Designing a minibinder against Cas2

The target was the CRISPR-associated protein Cas2 from Bacteroidales, possibly a single domain of it.

Target sequence: MRRLFIIILDPNVNAATIRGRITELGDHYIVYGNQYLVLAELDTAREVYERLVRNDEQPSGIVVLCTSTNELTYWGYSDKKLWEWLGDIHKDSV

Starting minibinder: SDIDRRLGDVVLEASDDGKFNVRAADDDDENVFALGSNNPDFSAEEIAELLEDFLEEVEDEGLSPEEKIRRFAAYVQRELRRR

Here is the predicted structure of the unmutated complex.
């Protein structure tokens, strides 16, 4: 079962390795350069974080949110492609 | 079944379980307003019918797409409570 995760990166941290790891988690959309929306077959934000930051690495400025509830709503003014990506999630959430 | 439907200046995308996304349809602008939910209690066809009914009710009020979308969210909540 895929869950929607929101990953927020500190814009002042060079995180090329982290960004690569994020994109490997699954289907994703990048919002304004430092926020990733990710569909991944993981159960918790902790599991996601542990895929991004190894136990032997120094912590980076990363926040992971999980949409683990059955209520996700959103309201905004943003790129049409964002809304198309979010709409496709509704179609493909089998 | 899934629905992808343009209704004047708004677009609806919805899935069988009534998860939906309603957004402004302005093709000239890069950015648009949108509202979405992944936990509605209506089927995709029911959401489409509600949106069509709502848009007909407000057609003479001169609402912007933002106002239509905002008020549609309240409209859905009222229809849910009637059930």
């Amino acid at each position: 079962m895929r869950r929607l995760f929101i990953i927020i990166l500190d814009p002042n941290v060079n995180a090329a390795t982290i960004r690569g790891r994020i994109t490997e988690l699954g289907d994703h959309y990048i919002v304004y350069g430092n926020q990733y929306l990710v569909l991944a077959e993981l159960d918790t934000a902790r599991e996601v974080y542990e895929r991004l930051v190894r136990n032997d690495e120094q912590p980076s400025g990363i926040v992971v949110l999980c949409t683990s509830t059955n209520e996700l709503t959103y309201w905004g003014y943003s790129d049409k492609k964002l809304w198309e990506w979010l709409g496709d999630i509704h179609k493909d959430s089998v | 079944s899934d629905i992808d439907r343009r209704l004047g200046d708004v677009v609806l995308e919805a899935s069988d379980d009534g998860k939906f996304n309603v957004r402004a349809a302005d093709d000239d602008d890069e950015n648009v307003f949108a509202l979405g939910s992944n936990n509605p209690d209506f089927s995709a066809e029911e959401i489409a019918e509600l949106l069509e009914d709502f848009l007909e009710e407000v057609e003479d009020e001169g609402l912007s797409p933002e106002e239509k979308i905002r008020r549609f969210a309240a409209y859905v909540q009222r229809e849910l409570r009637r059930r």

All structures and binding effects described here were inferred by computation, and none was observed in an experiment.

1. Glu30Tyr/Asn39His was predicted to weaken binding. The binder's loop residue Glu30 had formed a backbone hydrogen bond with target Lys80, while its charge sat close to the like charge of target Asp79. Asn39, in another loop, had only grazed target Asn70. Removing the acid might have eased repulsion, but the variant could not be placed reliably on the target, so the starting sequence remained the working design.

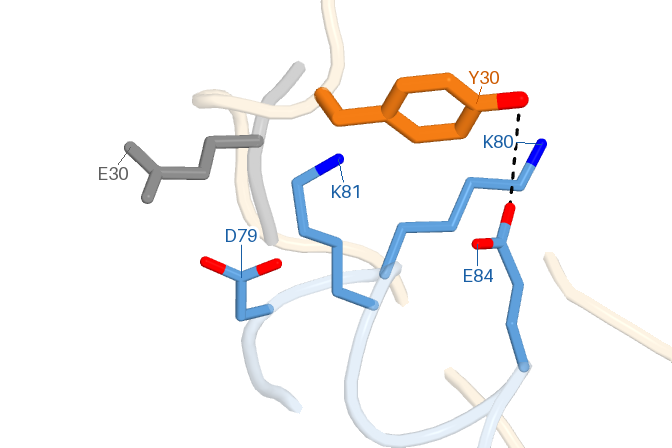
Glu30Tyr near target Asp79, Lys80, Lys81 and Glu84, with the old side chain in gray, the new one in orange and target residues in blue. In every panel, a dashed line is a polar contact in that particular model; a bond that most other predictions lack is treated as absent in the text.

2. Ala34His/Ile69Val left predicted affinity about the same. Ala34, on the binder's fourth strand, had paired its backbone with target Gly76 and rested against target Trp83. Ile69, on the second helix, had touched target Trp75. The modelled complex was too uncertain to show what either replacement did, and neither was kept.

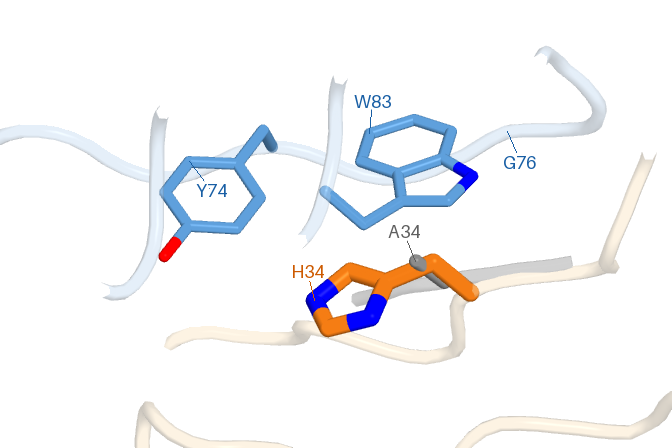
Ala34His beside target Tyr74, Gly76 and Trp83.

3. Asp17Asn/Leu35Gly was predicted to improve binding. Loop position 17 had no lasting target contact in either form. On the fourth strand, Leu35 had packed against target Trp75, whereas glycine only brushed it and Tyr74. The binder shifted: its Phe33 moved from target Tyr77 to Trp75, its Val32 met Trp83, and its Asp28 formed a salt bridge with Lys80. Losing the leucine may have made room for a better fit, though the two substitutions were not tested apart. This became the working design.

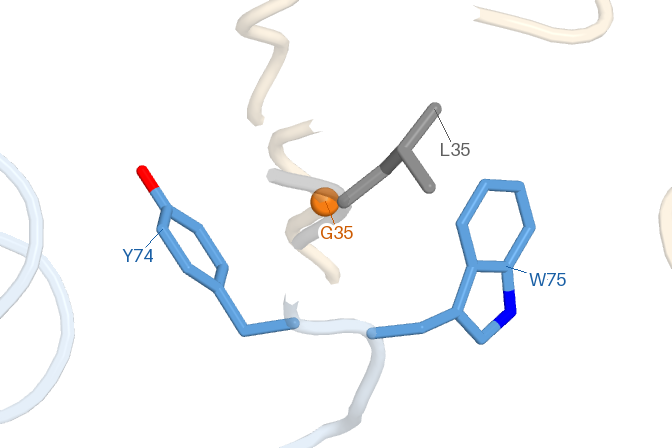
Leu35Gly next to target Tyr74 and Trp75.

4. Lys19Val/Val32Phe/Arg70Thr/Val76Phe came out behind in the prediction. On the binder's third strand, Val19 still touched target His90 but could not make lysine's hydrogen bond to the backbone of target Gly87. Phe32 kept valine's contacts with target Ser78, Lys80 and Trp83, while the helix residues Thr70 and Phe76 stayed on target Tyr77 and Trp75, respectively. Binder Asn17 reached target His90 and binder Phe42 reached Trp75, but the salt bridge from Asp28 disappeared. The lost polar contacts may have outweighed the gains, and the variant was dropped.

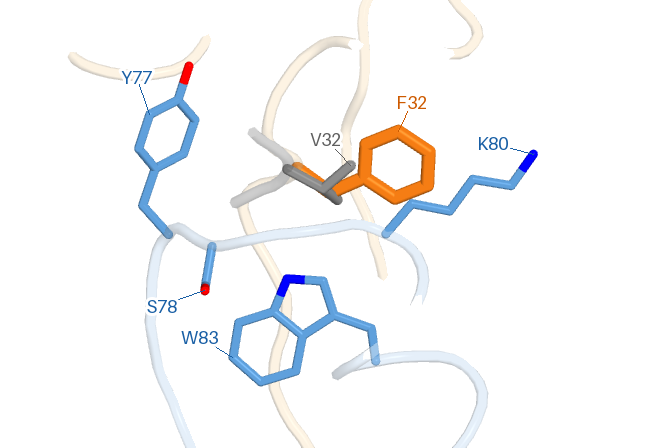
Val32Phe among target Tyr77, Ser78, Lys80 and Trp83.

5. Predicted affinity decreased sharply with Asn31Asp/Arg70Asn, which was discarded. Binder Asn31 had lain against target Tyr77 and Ser78 at the start of the fourth strand, and binder Arg70 had also leaned on Tyr77. No dependable binding pose emerged. An acid near target Asp79 could have been repelled, and asparagine lacks arginine's reach, but both explanations were conjecture.

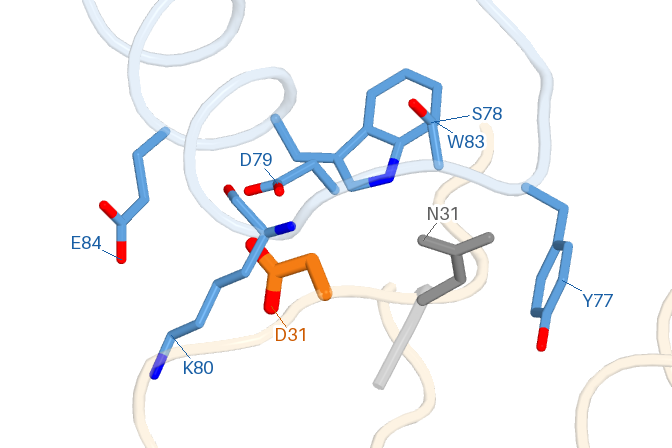
Asn31Asp, with the variant laid onto the earlier design's pose, near target Tyr77, Ser78, Asp79, Lys80, Trp83 and Glu84.

6. Lys19His/Gln77Glu was predicted to strengthen binding. Binder Lys19 had touched target His90 and bonded to the Gly87 backbone. Histidine instead packed against and hydrogen-bonded to both Tyr74 and His90, a plausible role for a polar ring among aromatic neighbours. Binder helix position 77 made no consistent contact before or after. The pose moved, giving binder Asn21 a hydrogen bond to target Tyr74 but costing the Asp28 salt bridge and some packing on both target tryptophans. Histidine seemed the likelier contributor, and both substitutions were carried forward.

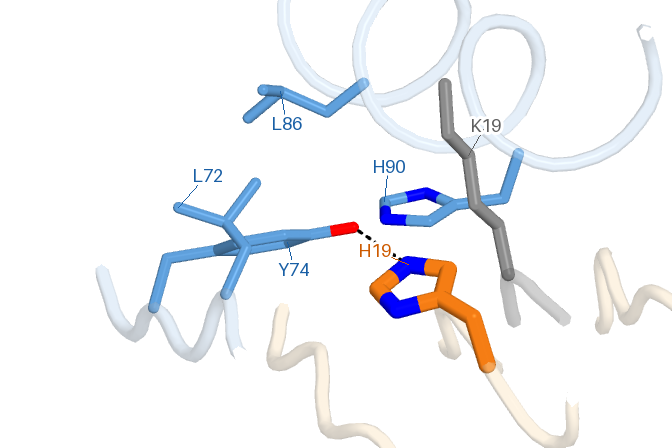
Lys19His, with the old binder laid onto the new pose, near target Leu72, Tyr74, Leu86 and His90.

7. Ile3Val/Asp4Glu/His19Lys/Ala34Val was predicted to impair binding severely. Binder positions 3 and 4, on the first strand, had made no stable target contacts. The other substitutions removed the histidine ring from target Tyr74 and His90 and put a branched side chain where alanine had met target Trp83. Either could have spoiled the fit, but the model gave no trustworthy pose to examine. The working design stood.

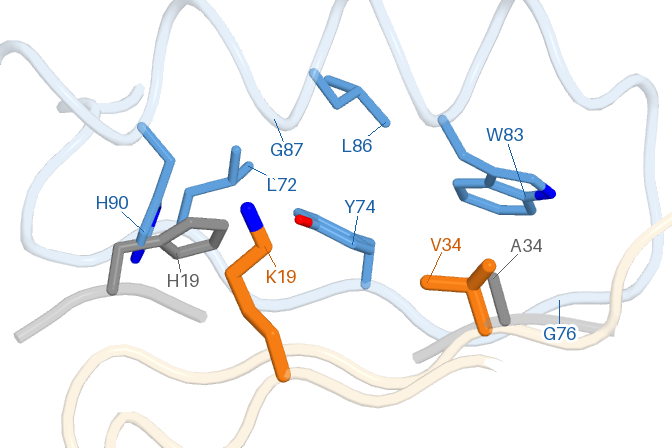
Ala34Val and His19Lys with target Leu72, Tyr74, Gly76, Trp83, Leu86, Gly87 and His90.

8. With Phe33Leu/Arg70Ala, the binder came out far behind in the prediction. Its Phe33 had covered target Gly76 and Tyr77, while leucine touched Trp75 and Tyr77. Binder Ala70 still met target Trp75, as arginine had in this pose. The contacts alone did not explain so large a drop, although two smaller side chains may have covered this aromatic patch less fully. Both were rejected.

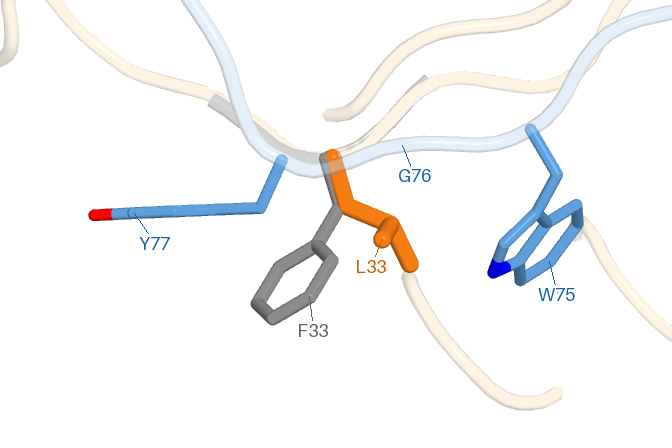
Phe33Leu against target Trp75, Gly76 and Tyr77.

9. Asn21Leu/Asp28Glu/Asn31Leu/Val32Ala was predicted to boost binding. On the binder's third strand, Leu21 exchanged asparagine's hydrogen bonds to target Tyr74 and the Trp83 backbone for packing on Trp83. Leu31 stayed on target Tyr77 and Ser78 but gave up a hydrogen bond to the Asp79 backbone. Ala32 stopped packing on target Lys80 yet preserved its backbone bonds to Ser78 and Trp83, and loop position 28 remained unengaged.

Elsewhere, binder Asn17, Phe20 and Arg23 picked up target His90, Trp75 and Lys80, respectively. His19 no longer packed on His90, and binder Glu13 ceased to sit near the like charge of target Asp88. Nonpolar side chains may have suited these aromatic surfaces better than amides, and all four substitutions entered the working design.

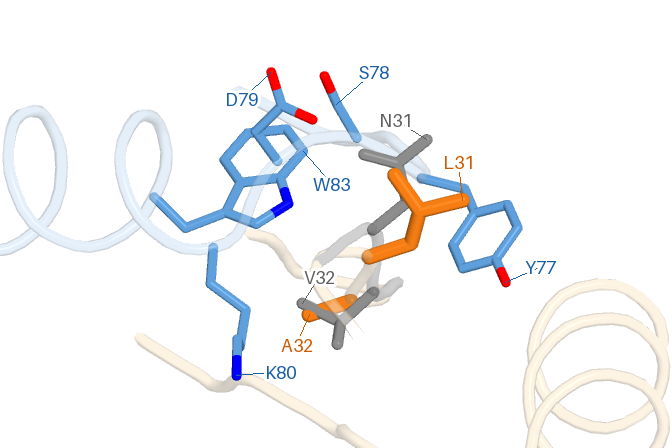
Val32Ala and Asn31Leu alongside target Tyr77, Ser78, Asp79, Lys80 and Trp83.

10. Ala34Leu/Glu66Arg was predicted to diminish binding greatly. Binder Glu66, on the second helix, had made only glancing contact with target Tyr77, whereas Ala34 lay in the middle of the paired strand, against target Trp83. As in the earlier variants that enlarged this alanine, no reliable pose was found, hinting at limited room there. The pair was set aside.

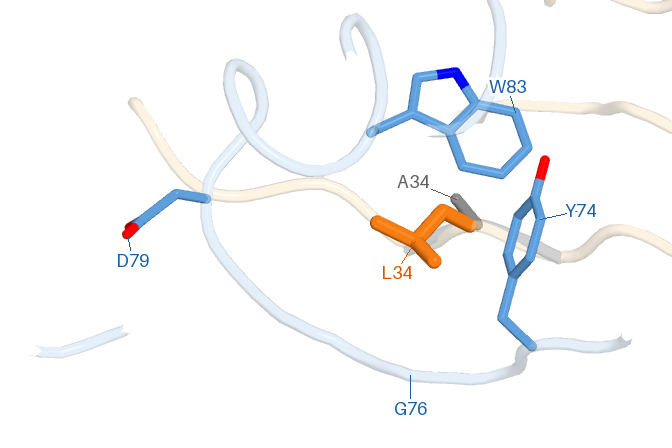
Ala34Leu near target Tyr74, Gly76, Asp79 and Trp83.

11. Asn17Pro/Phe20Tyr/Glu30Gln/Gly36Asn caused a large decrease in predicted affinity. Binder Pro17 lost the backbone hydrogen bond to target His90, and Tyr20 stayed on target Trp75. Gln30 kept the backbone bond to target Lys80 without the like charge near Asp79. On the fourth strand, Asn36 retained glycine's pairing with target Tyr74 and added contacts along Leu72, Thr73 and Tyr74, but binder Asn38 lost its bond to the target Asn70 backbone. The extra contacts may have come at the expense of the neighbouring loop's fit. Nothing was retained.

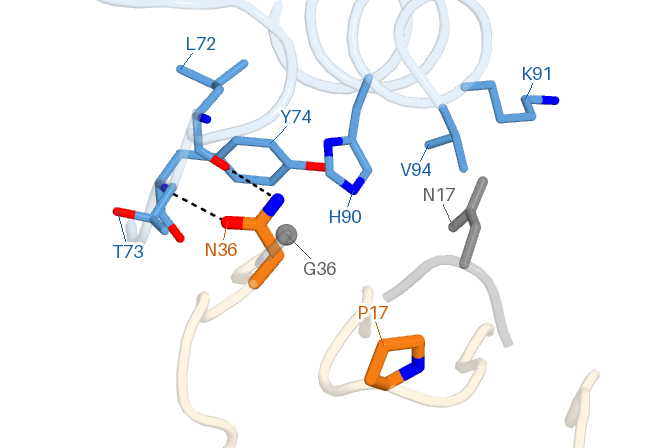
Gly36Asn and Asn17Pro with target Leu72, Thr73, Tyr74, His90, Lys91 and Val94.

12. His19Arg/Phe20Tyr/Glu30Asp/Gly35Leu was predicted to weaken binding substantially, and was not adopted. Binder Arg19 touched target Gly87 in place of histidine's hydrogen bond and packing with Tyr74. Asp30 held on to the backbone of target Lys80. The restored Leu35 packed on target Trp75, as did binder Glu77, while Tyr20 lost hold of that ring. Leucine may have crowded out its neighbour, though losing histidine could have mattered as much.

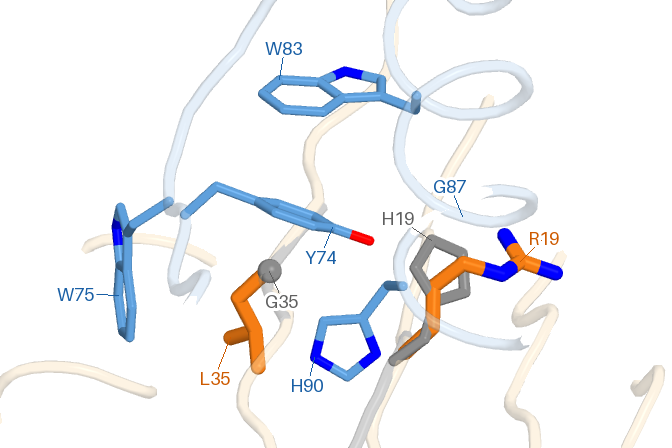
His19Arg and Gly35Leu with target Tyr74, Trp75, Trp83, Gly87 and His90.

13. The prediction put His19Phe/Phe20Ile behind the working design, which stayed unchanged. Binder Ile20 still packed on target Trp75, but Phe19, whose ring cannot make histidine's hydrogen bond, left target Tyr74 for Gly87. New contacts appeared along the fourth strand and its following loop, while binder Arg23 lost target Lys80. This suggested that an aromatic ring alone was not enough at position 19, although the isoleucine may have shared the blame.

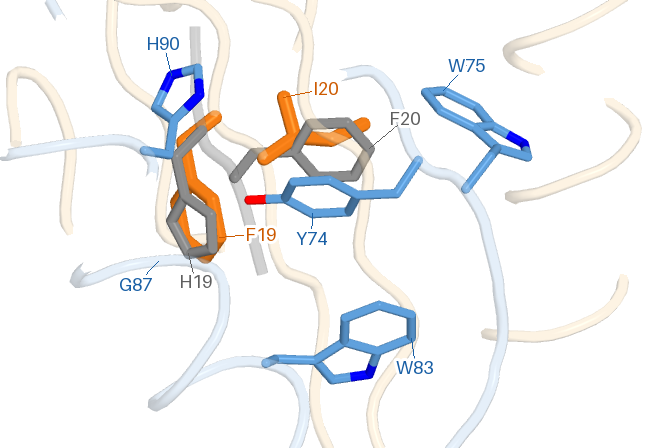
His19Phe and Phe20Ile near target Tyr74, Trp75, Trp83, Gly87 and His90.

14. Asp27Lys/Ala34Gln/Gly36Trp/Ser37Tyr was predicted to impair binding markedly. The backbone of binder loop residue Asp27 had bonded to target Lys80, so lysine there risked repulsion. Ala34 and Gly36 had paired with target Gly76 and Tyr74, while Ser37 had skimmed Leu72, Thr73 and His90. So much added bulk on one strand may have prevented close approach, but the pose was too uncertain to tell. The variant was abandoned.

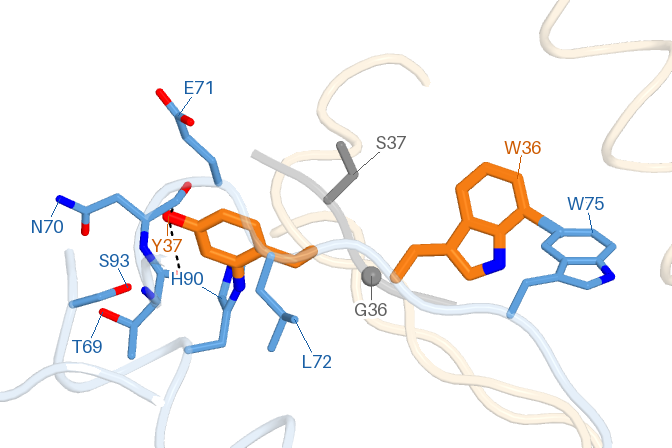
Ser37Tyr and Gly36Trp with target Thr69, Asn70, Glu71, Leu72, Trp75, His90 and Ser93.

15. Predicted affinity increased with Asp41Glu/Glu66Arg/Ala73Met/Glu77Arg. On the binder's second helix, Met73 reached target Tyr77, where alanine had made no regular contact. Arg77 gave up glutamate's hydrogen bond to target Trp75, Arg66 still only grazed Tyr77, and loop position 41 stayed unengaged. Methionine's flexible, nonpolar chain against the tyrosine ring was the most visible explanation, though it was not isolated. All four were kept, and the tolerance of Arg66 here cast further suspicion on Ala34Leu in variant 10.

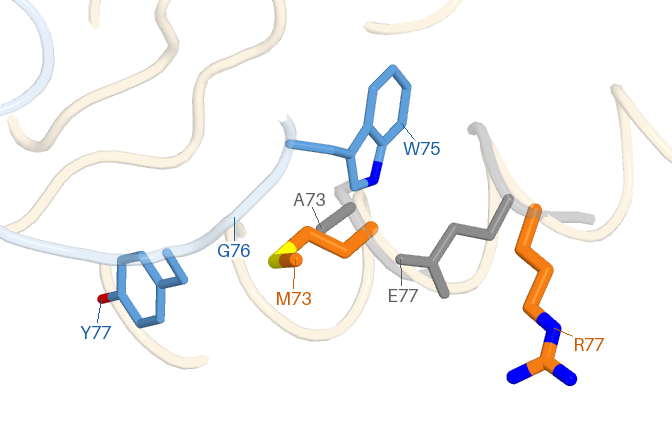
Ala73Met and Glu77Arg beside target Trp75, Gly76 and Tyr77.

16. Asp4Asn/Ser43Thr was predicted to leave binding essentially unchanged. Neither binder position, one on the first strand and one in a loop, engaged the target consistently before or after. Such mild changes outside the interface plausibly had little to act on, and they were not carried forward.

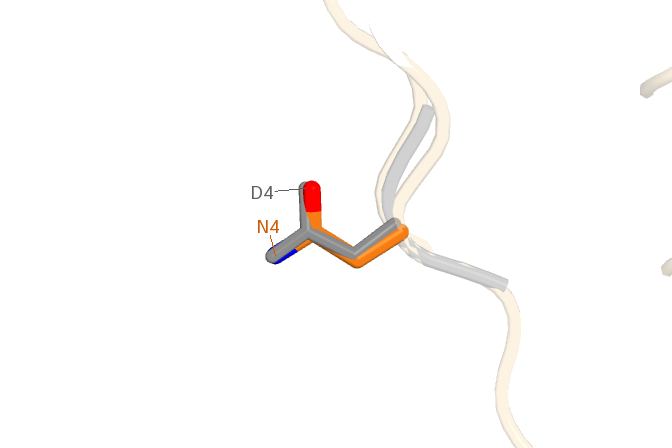
Asp4Asn, with no target residue close enough to be drawn.

17. Leu21Tyr/Asp27Glu/Asp29Glu/Val76Lys came out well behind in the prediction and was rejected. Binder Tyr21 touched target Lys80 as well as Trp83. Both loop glutamates kept their backbone bonds to Lys80, and Glu27 added a salt bridge to it. Binder Lys76 remained on target Trp75, as valine had. These contacts did not account for the large loss, although burying a charge at position 76 or crowding position 21 could have been costly.

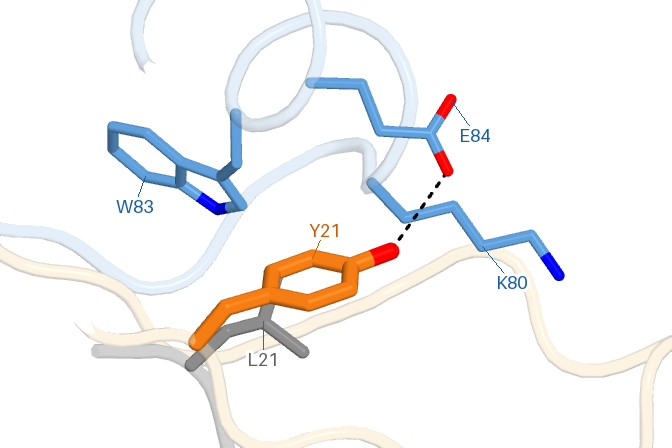
Leu21Tyr near target Lys80, Trp83 and Glu84.

The best design overall was variant 15, which also carried changes from variants 3, 6 and 9. It was predicted to bind far better than the starting minibinder, with a confidently modelled interface.

Final sequence: SDIDRRLGDVVLEASDNGHFLVRAADDEDELAFAGGSNNPEFSAEEIAELLEDFLEEVEDEGLSPREKIRRFMAYVRRELRRR

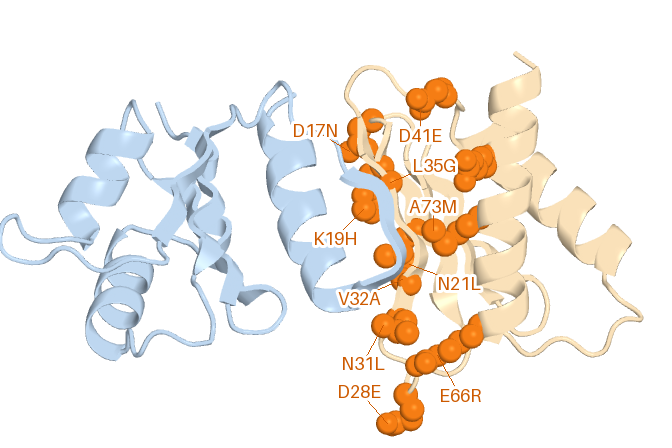
The whole final complex, with the target in pale blue, the binder in pale orange and side chains that differ from the start as orange spheres.

For this target, the predictions favored a binder strand paired with the Cas2 strand, with the backbones of binder positions 32, 34 and 36 bonded to target Ser78, Gly76 and Tyr74. Small side chains suited it: alanine at 32 and 34, and glycine at 35 and 36. At its ends, the backbones of binder residues 27, 29 and 30 held target Lys80, and binder Asn38 bonded to the backbone of target Asn70.

Around that strand, the predictions favored covering the target's aromatic rings. Binder Phe20, Phe33 and Val76 lay on Trp75, and Leu21 and Ala34 on Trp83. Target Tyr77 took nonpolar or long side chains from binder Leu31, Ile69, Arg70 and Met73. Target Tyr74 was best served by the polar ring of binder His19, with the backbone of Asn17 bonded to target His90 nearby.

The predictions argued against bulk at binder positions 34 to 36, replacing His19 or Phe20, shortening Phe33 or Arg70, and placing an acid at 31 or a lysine at 76. Variants that removed the charge near target Asp79 through position 30, or added a salt bridge to Lys80 through position 27, also fell behind. Because every variant combined substitutions, these preferences remained inferences about individual positions.